# A nanobody against a dynein light chain

A tyrosine was the only aromatic residue in this largely helical site on a dynein light chain from Oligohymenophorea. It shared a helix with acidic and aliphatic neighbours, beside a short strand. A script introduced swaps into a nanobody (VHH), building each variant on the best design so far. All structures and binding effects described here came from computation, not from experiment.

Target sequence: MENKDDRNKISVKGLDMTTDMEADAYEIALKALDRFSIEKDMAQYIKNEFDRLHEKYWHCIVGKQFGSSVTHDSKHYIYFYIGEMSFLLYRFG

Starting nanobody: QVQLQESGGGLVQAGGSLRLSCAASERISSIKSMGWFRQAPGREREFLAQIYISGGYTYYAESVKDRTTISRDNAKNTVYLEMNNLNADDTGIYFCAAADRFAVGRPSRYLYWGQGTQVTVSS

Structure prediction before any mutation:
């Protein structure tokens, strides 16, 4: 029995976040992938959910290829992939 | 309420592979993740891999990701762990665990545990 494919693999590339918040990030990103096909809509959904759950002001970038450099509040940063889709999520301000 | 049963342990030669199974007693709607840990004598439990049931998304410990695969069979309520290129450091008791959310590999976040299956790697 084979694993489906690399599209379902979660890879964490940067992490400064509590365990509960980290779990929220993955679950909300998975919901975004299920509900939306446009990266901007995924980013907006994820940002809005985090503002609601974990205090403003969150920022989210979703795409398959981008560079980034951001300042973030301590314990409020994650950068990860689900398959080839990259998610940058952080709080600042 | 969830009962997890590991199988497939035993004696394996160095350089070989293991394939473990974890059967859940029933499909349980509150369980969202299933994963594998191991414990060598005198050490703490070590996270290996987790699969998120909806969609089959996988998450691996960095130390083993290159030689480890987690998979599932929804028809049998069963999760599998395959690990290749075994060595003596892979000897230990392998545990299946389940959680009600994405548990990110922390043992305290897993609600249900199997009894464990022994894997021994011989030279």
């Amino acid at each position: 029995m084979e694993n489906k494919d690399d599209r379902n693999k979660i890879s964490v590339k940067g992490l400064d976040m509590t365990t509960d918040m980290e779990a929220d990030a993955y679950e909300i990103a998975l919901k975004a992938l299920d509900r939306f096909s446009i990266e901007k809509d995924m980013a907006q959904y994820i940002k809005n959910e985090f503002d609601r759950l974990h205090e403003k002001y969150w920022h989210c970038i979703v795409g398959k290829q981008f560079g980034s450099s951001v300042t973030h509040d301590s314990k409020h940063y994650i950068y990860f992939y689900i398959g080839e889709m990259s998610f940058l999520l952080y709080r600042f301000g | 309420q969830v009962q997890l049963q590991e199988s497939g342990g035993g004696l394996v030669q160095a350089g070989g592979s293991l394939r473990l199974s974890c059967a859940a007693s029933e499909r349980i709607s509150s369980i969202k993740s299933m994963g594998w840990f191991r414990q060598a004598p005198g050490r703490e439990r070590e996270f290996l891999a987790q699969i998120y049931i909806s969609g089959g998304y996988t998450y691996y410990a960095e130390s083993v990701k290159d030689r480890t695969t987690i998979s599932r069979d929804n028809a049998k309520n069963t999760v599998y762990l395959e690990m290749n290129n075994l060595n003596a450091d892979d000897t230990g008791i392998y545990f299946c665990a389940a959680a009600d959310r994405f548990a990110v590999g922390r043992p305290s976040r897993y609600l249900y545990w199997g009894q464990g299956t022994q894997v021994t790697v011989s030279s």

Numbering ran sequentially along each chain. At the start, the nanobody's CDR2 lay against target N8, I10 and L30, with binder T58 forming backbone-to-backbone hydrogen bonds to N8 and I10. CDR3 covered the helix from target T19 to E27, including that tyrosine, Y26.

## 1. Positions 55 and 103

The first variant combined G to S at position 55 in CDR2 with A to Q at position 103 in CDR3. The glycine backbone had hydrogen-bonded to target N8, while the alanine had no lasting contact.

Predicted affinity decreased sharply, and the variant was dropped. No reliable binding geometry emerged, so there were no new contacts to explain the loss or assign it to either swap.

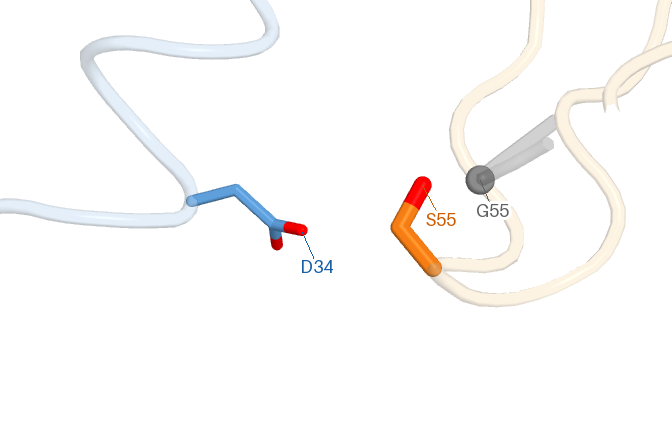
G to S at position 55 near target D34, with the old side chain in gray, the new one in orange and target residues in blue. These views use one predicted model apiece and draw its polar contacts as dashes; the text counts only contacts that most of the models share.

## 2. Positions 106 and 109

Two CDR3 arginines were replaced: R to Q at position 106 and R to K at position 109. The first had packed against and hydrogen-bonded to target T19, and the second had formed a salt bridge with target D20.

This was a better predicted binder, and both swaps were kept. Q106 still rested on T19, and K109 preserved the salt bridge. Binder Y59 gained a hydrogen bond to target E22 and contact with Y26, while binder V104 reached target A23. Slimmer side chains may have let the nanobody settle closer to the helix.

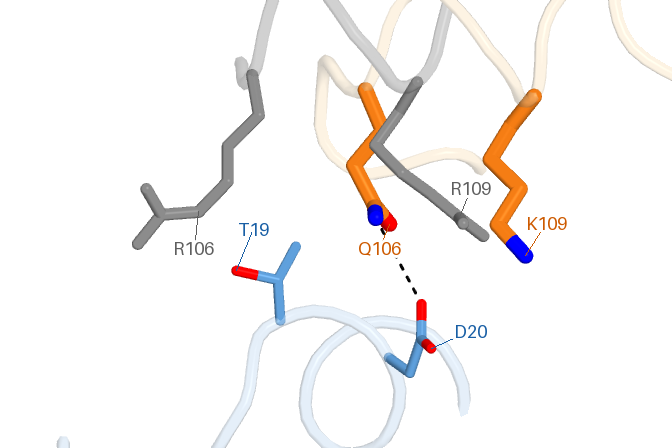
R to Q at position 106 and R to K at position 109, with target T19 and D20.

## 3. Positions 59 and 109

Next came Y to L at position 59 in CDR2 and, reversing an earlier swap, K to R at position 109. The tyrosine had touched target I10 and Y26 and hydrogen-bonded to E22. The lysine had paired with target D20.

Predicted affinity decreased, so neither swap was retained. L59 reached only I10. R109 kept the salt bridge and leaned on target T19, which binder V104 no longer touched. Leucine may have been too short to reach Y26, or arginine may have crowded the T19 region.

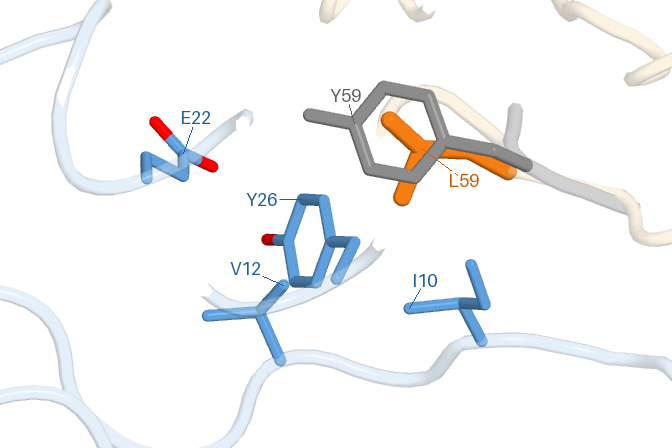
Y to L at position 59, with target I10, V12, E22 and Y26.

## 4. Positions 56 and 57

This variant carried G to A at position 56 and Y to N at position 57, both in CDR2. The glycine had only grazed target N8, whereas the tyrosine had lain against N8, L30 and I82.

The pair gave a much poorer predicted binder and was discarded. The complex could not be modelled with confidence. A polar amide may have suited the hydrophobic L30 and I82 poorly, or the loop may have needed glycine's flexibility at 56.

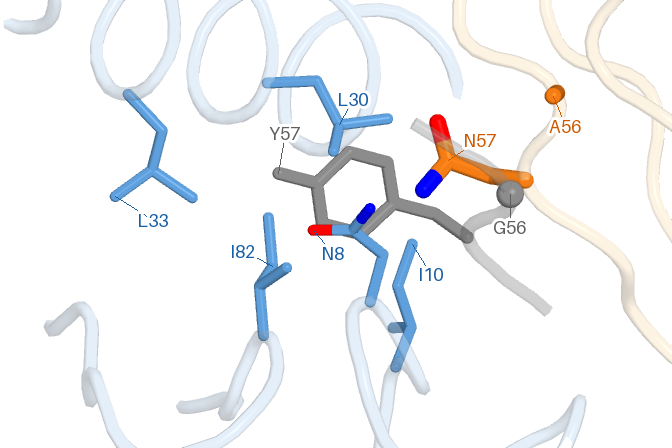
Y to N at position 57 and G to A at position 56, with target N8, I10, L30, L33 and I82.

## 5. Positions 57 and 104

Y to L at position 57 was paired with V to F at position 104. The tyrosine had covered target N8, L30 and I82. The CDR3 valine had nestled among target T19, E22, A23 and Y26.

A large decrease in predicted affinity left the best design so far unchanged. Again no dependable pose appeared. A phenyl ring may have been too bulky for the valine's niche, although the leucine could also have been responsible.

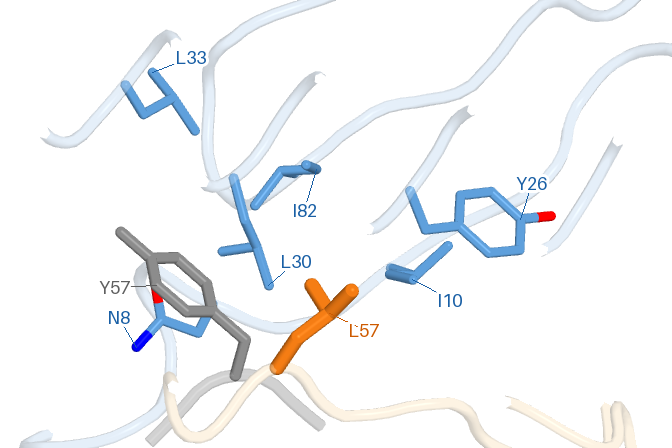
Y to L at position 57, with target N8, I10, Y26, L30, L33 and I82.

## 6. Positions 55 and 106

The swaps here were G to T at position 55, whose backbone had bonded to target N8, and Q to S at position 106, which had rested on target T19.

The variant was a poorer predicted binder and was set aside. T55 made no persistent contact, and S106 hardly reached T19. Binder Y52 gained a hydrogen bond to target E27, but binder R101 lost its salt bridge there and V104 left T19. Both ends of the interface seemed to have loosened.

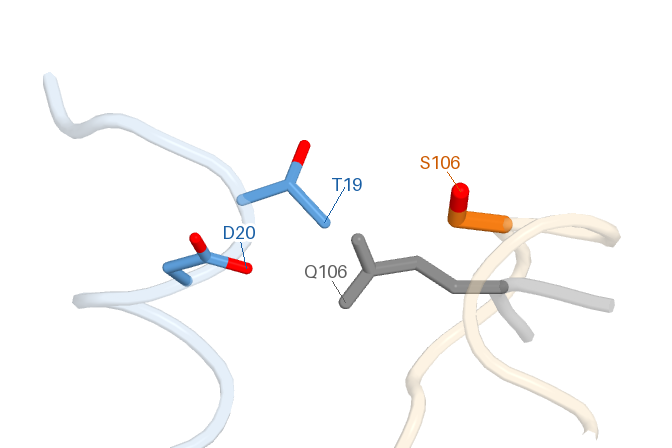
Q to S at position 106, with target T19 and D20.

## 7. Positions 55 and 57

Within CDR2, G to W at position 55 accompanied Y to A at position 57. The glycine had offered a backbone hydrogen bond to target N8, and the tyrosine had packed against N8, L30 and I82.

Predicted affinity increased, and this became the best design so far. W55 kept the backbone bond and spread across target L30, K31 and D34, while A57 touched L30. The nanobody shifted, giving up the links from binder Y59 to target E22, R101 to E27 and F102 to L30. The broad indole probably gained useful helix surface, with alanine perhaps making room, but the swaps were not tested separately.

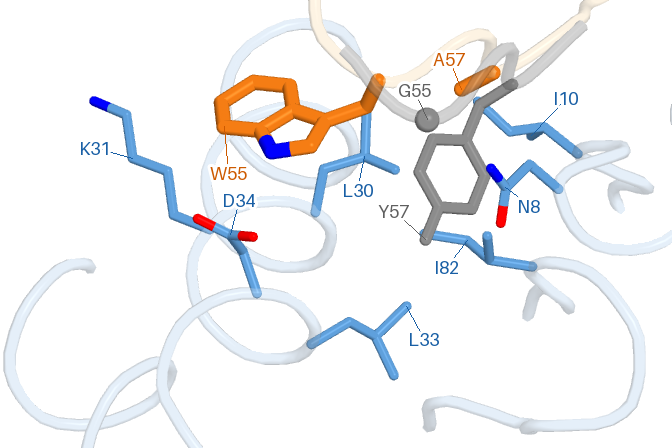
Y to A at position 57 and G to W at position 55, with target residues including N8, L30, K31 and D34.

## 8. Positions 31 and 59

I to F at position 31 in CDR1 came with Y to M at position 59. The isoleucine had no stable contact, and the tyrosine had packed against target I10 and Y26.

The result was a better predicted binder, so both swaps were carried forward. F31 likewise made no steady contact. M59 held I10 and Y26, and target L30 exchanged its contact with binder Y52 for one with F102. Long, flexible methionine may have fitted a gap that leucine had not spanned, though an indirect effect of F31 remained possible.

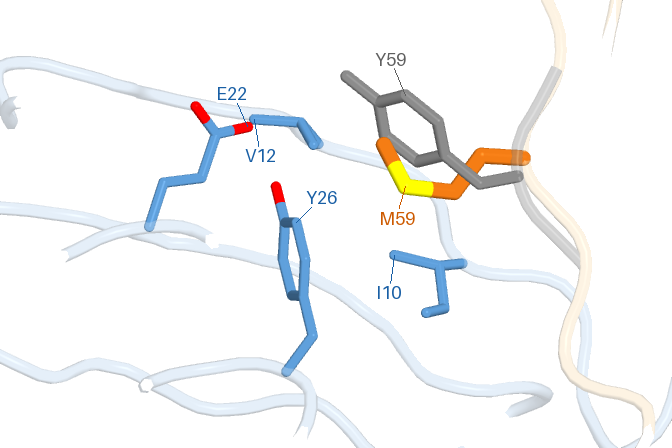
Y to M at position 59, with target I10, V12, E22 and Y26.

## 9. Positions 52 and 101

This variant introduced Y to H at position 52 in CDR2 and R to K at position 101 in CDR3. By now the tyrosine lay against target I10 and Y26, and the arginine formed a salt bridge with target D20.

With these swaps predicted affinity decreased, and both were rejected. H52 hydrogen-bonded to target E27 and touched L30, while K101 found no steady partner. Binder F102 moved from E27 and L30 to the vacated I10 and Y26. The rearranged packing and the lost salt bridge were both plausible costs.

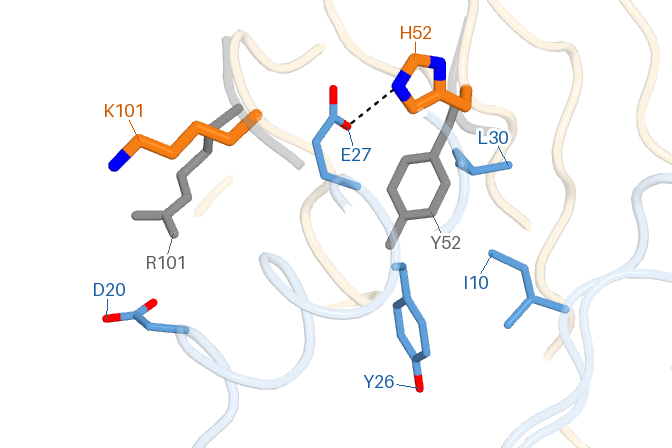
Y to H at position 52 and R to K at position 101, with target I10, D20, Y26, E27 and L30.

## 10. Positions 52 and 109

Y to L at position 52 was tried with K to Y at position 109. The old residues had supplied, respectively, packing against target I10 and Y26 and a salt bridge to target D20.

A poorer predicted binder resulted, and the best design so far stood. L52 merely brushed I10 and L30. Y109 touched target T19 and hydrogen-bonded to D20, while binder Q106 lost a hydrogen bond to T19. Leucine probably underfilled the tyrosine's space, and a neutral hydroxyl may have been a weak substitute for a positive charge.

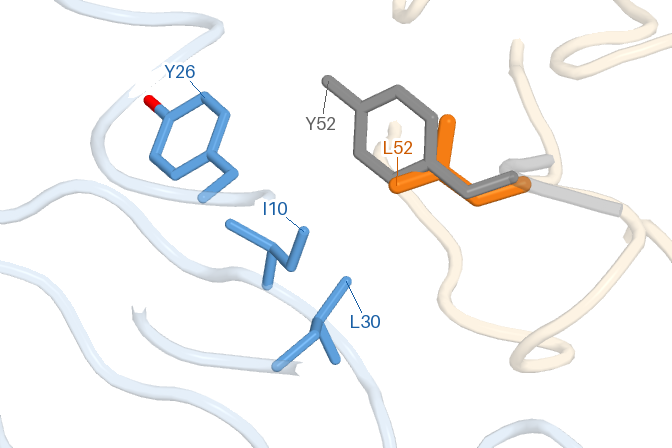
Y to L at position 52, with target I10, Y26 and L30.

## 11. Position 106

The only swap was Q to Y at position 106. The glutamine had both packed against target T19 and hydrogen-bonded to it.

Predicted affinity decreased, and glutamine stayed. Y106 kept the packing without the hydrogen bond, suggesting that a flexible amide suited this small polar target residue better than a rigid ring did.

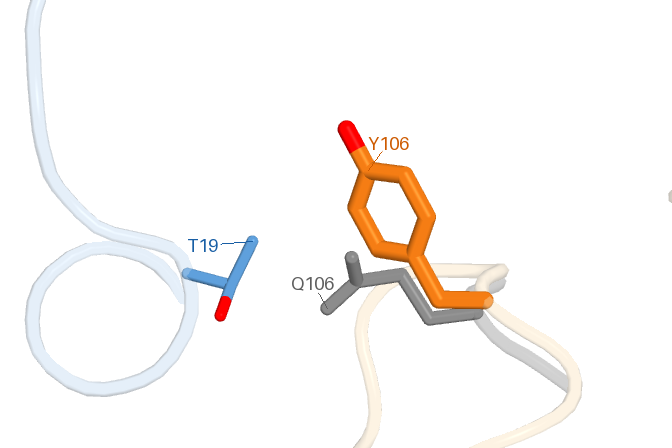
Q to Y at position 106, with target T19.

## 12. Positions 55 and 104

W to L at position 55 was combined with V to H at position 104. The tryptophan had bonded to target N8 through its backbone and covered L30 and K31. The valine had sat among target T19, E22, A23 and Y26.

This variant was a far poorer predicted binder and went no further. L55 kept the backbone bond and touched L30 and D34 but not K31. H104 lost E22, and binder Y52 moved from target Y26 to L30. Those modest changes did not fully explain so large a loss, although leucine offered less surface and histidine may have fitted the valine's niche badly.

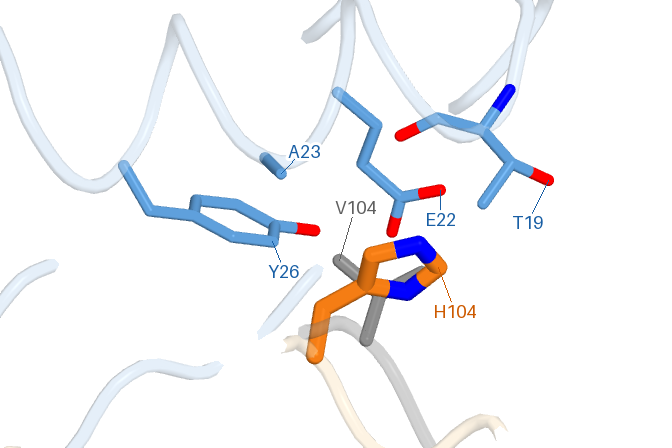
V to H at position 104, with target T19, E22, A23 and Y26.

## 13. Positions 56 and 57

The next pair was G to H at position 56 and A to S at position 57. The glycine had skimmed target N8, and the alanine now touched N8, I10 and L30.

Predicted affinity decreased, so the pair was abandoned. H56 remained at the fringe of N8. S57 added a hydrogen bond to the N8 backbone but lost I10. A hydroxyl may have been unwelcome beside this hydrophobic patch, or replacing glycine may have strained the loop.

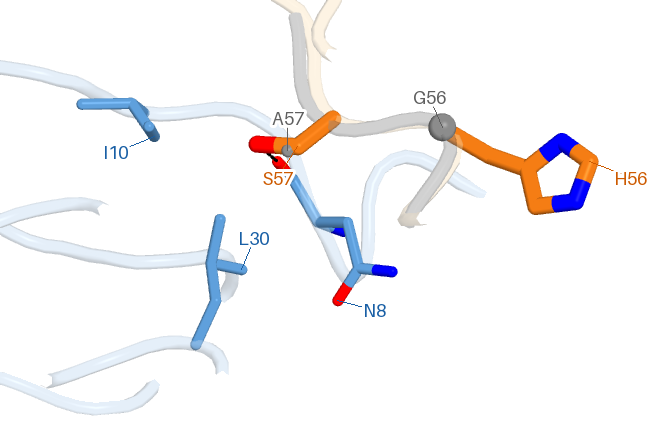
A to S at position 57 and G to H at position 56, with target N8, I10 and L30.

## 14. Position 102

A single swap, F to Y at position 102, added a hydroxyl to a CDR3 ring that had lain against target E27 and L30.

The variant was a better predicted binder and became the best design so far. Y102 touched only E27, while binder Y52 took up L30. Binder W55 gained contact with E27 and a hydrogen bond to target D34, and binder Q106 let go of T19. The hydroxyl showed no hydrogen bond of its own, so the benefit probably came through the repacking of its neighbours.

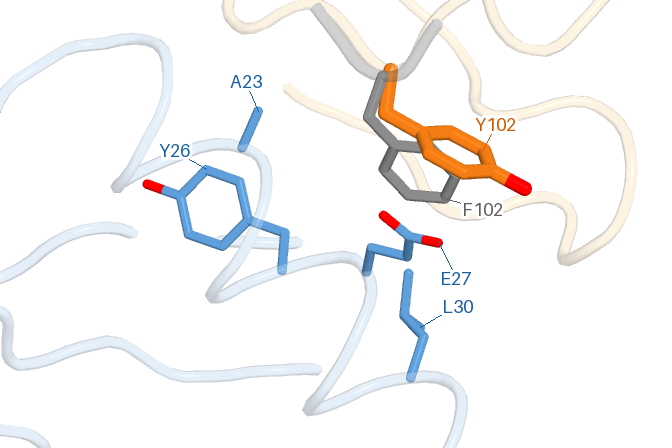
F to Y at position 102, with target A23, Y26, E27 and L30.

## 15. Positions 52 and 58

Y to F at position 52 and T to V at position 58 each removed a hydroxyl from CDR2. The tyrosine had packed against target I10, Y26 and L30, and the threonine backbone had paired with target N8 and I10.

Predicted affinity decreased steeply, and neither swap was adopted. Yet both positions kept their contacts, and V58 added target K9. Binder R101 and Q106 regained target D20 and T19, respectively, while W55 lost its hydrogen bond to D34. The contacts offered little explanation for a loss of this size.

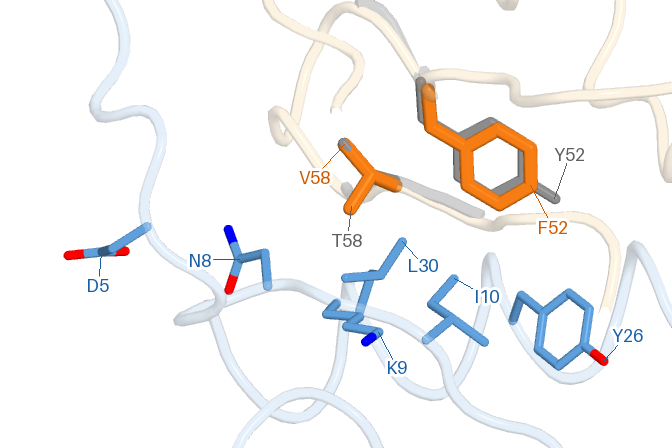
Y to F at position 52 and T to V at position 58, with target residues including N8, K9, I10, Y26 and L30.

## 16. Positions 55 and 102

Two rings were exchanged: W to Y at position 55 and Y to H at position 102. The tryptophan had covered target E27, L30 and K31 and hydrogen-bonded to N8 and D34. The tyrosine had rested on E27.

These swaps made a much poorer predicted binder and were not kept. Y55 retained only L30 and the backbone bond to N8. H102 stayed on E27 and added a hydrogen bond to it. Reduced coverage of the helix was a likely cost, though histidine may have contributed.

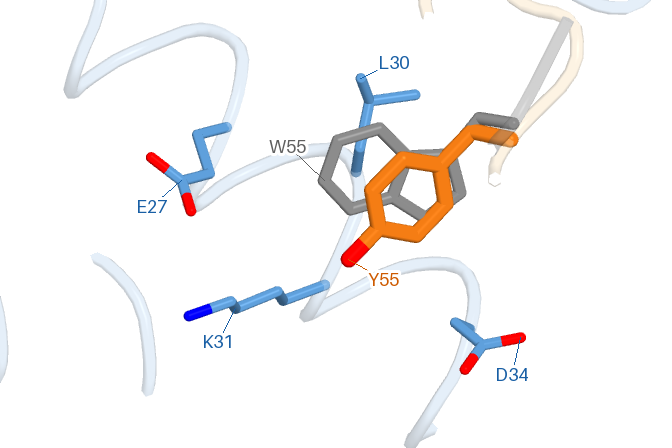
W to Y at position 55, with target E27, L30, K31 and D34.

## What the predictions favored

Variant 14 was the best overall, a far better predicted binder than the start, with a confidently modelled interface. It differed from the start by F31, W55, A57, M59, Y102, Q106 and K109.

Final nanobody: QVQLQESGGGLVQAGGSLRLSCAASERISSFKSMGWFRQAPGREREFLAQIYISWGATMYAESVKDRTTISRDNAKNTVYLEMNNLNADDTGIYFCAAADRYAVGQPSKYLYWGQGTQVTVSS

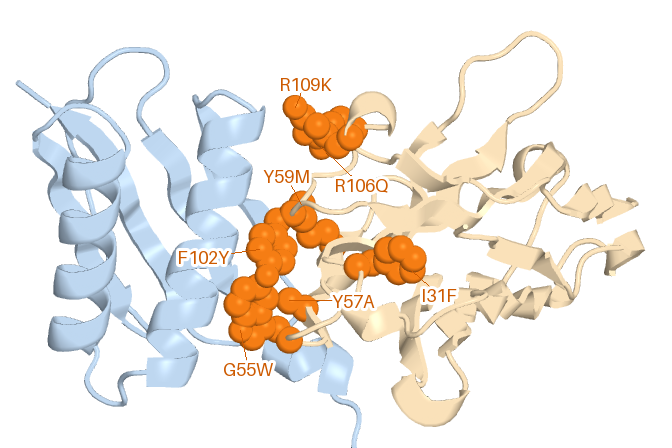
The whole final complex, with the target in pale blue, the binder in pale orange and side chains that differ from the start as orange spheres.

The predictions favored a CDR2 that paired its backbone with target N8 and I10, through binder T58, and covered the hydrophobic surface formed by target I10, Y26 and L30. The preferred side chains were tyrosine at 52, small nonpolar alanine at 57 and flexible methionine at 59. Tryptophan at 55 extended that coverage along the helix and hydrogen-bonded to target D34, while framework Y60 rested on target K9.

In CDR3, they favored tyrosine at 102 against target E27, compact valine at 104 between target T19 and Y26, and lysine at 109 opposite target D20. Glutamine was preferred to tyrosine at 106, although it made no steady contact in the final complex.

The swaps to avoid, judging mostly from pairs whose effects could not be separated, were rings at 104, polar residues at 57, smaller substitutes for W55, and replacements for Y52 or G56. Nor was a new hydrogen bond enough: several variants gained one while giving up packing, and were poorer predicted binders.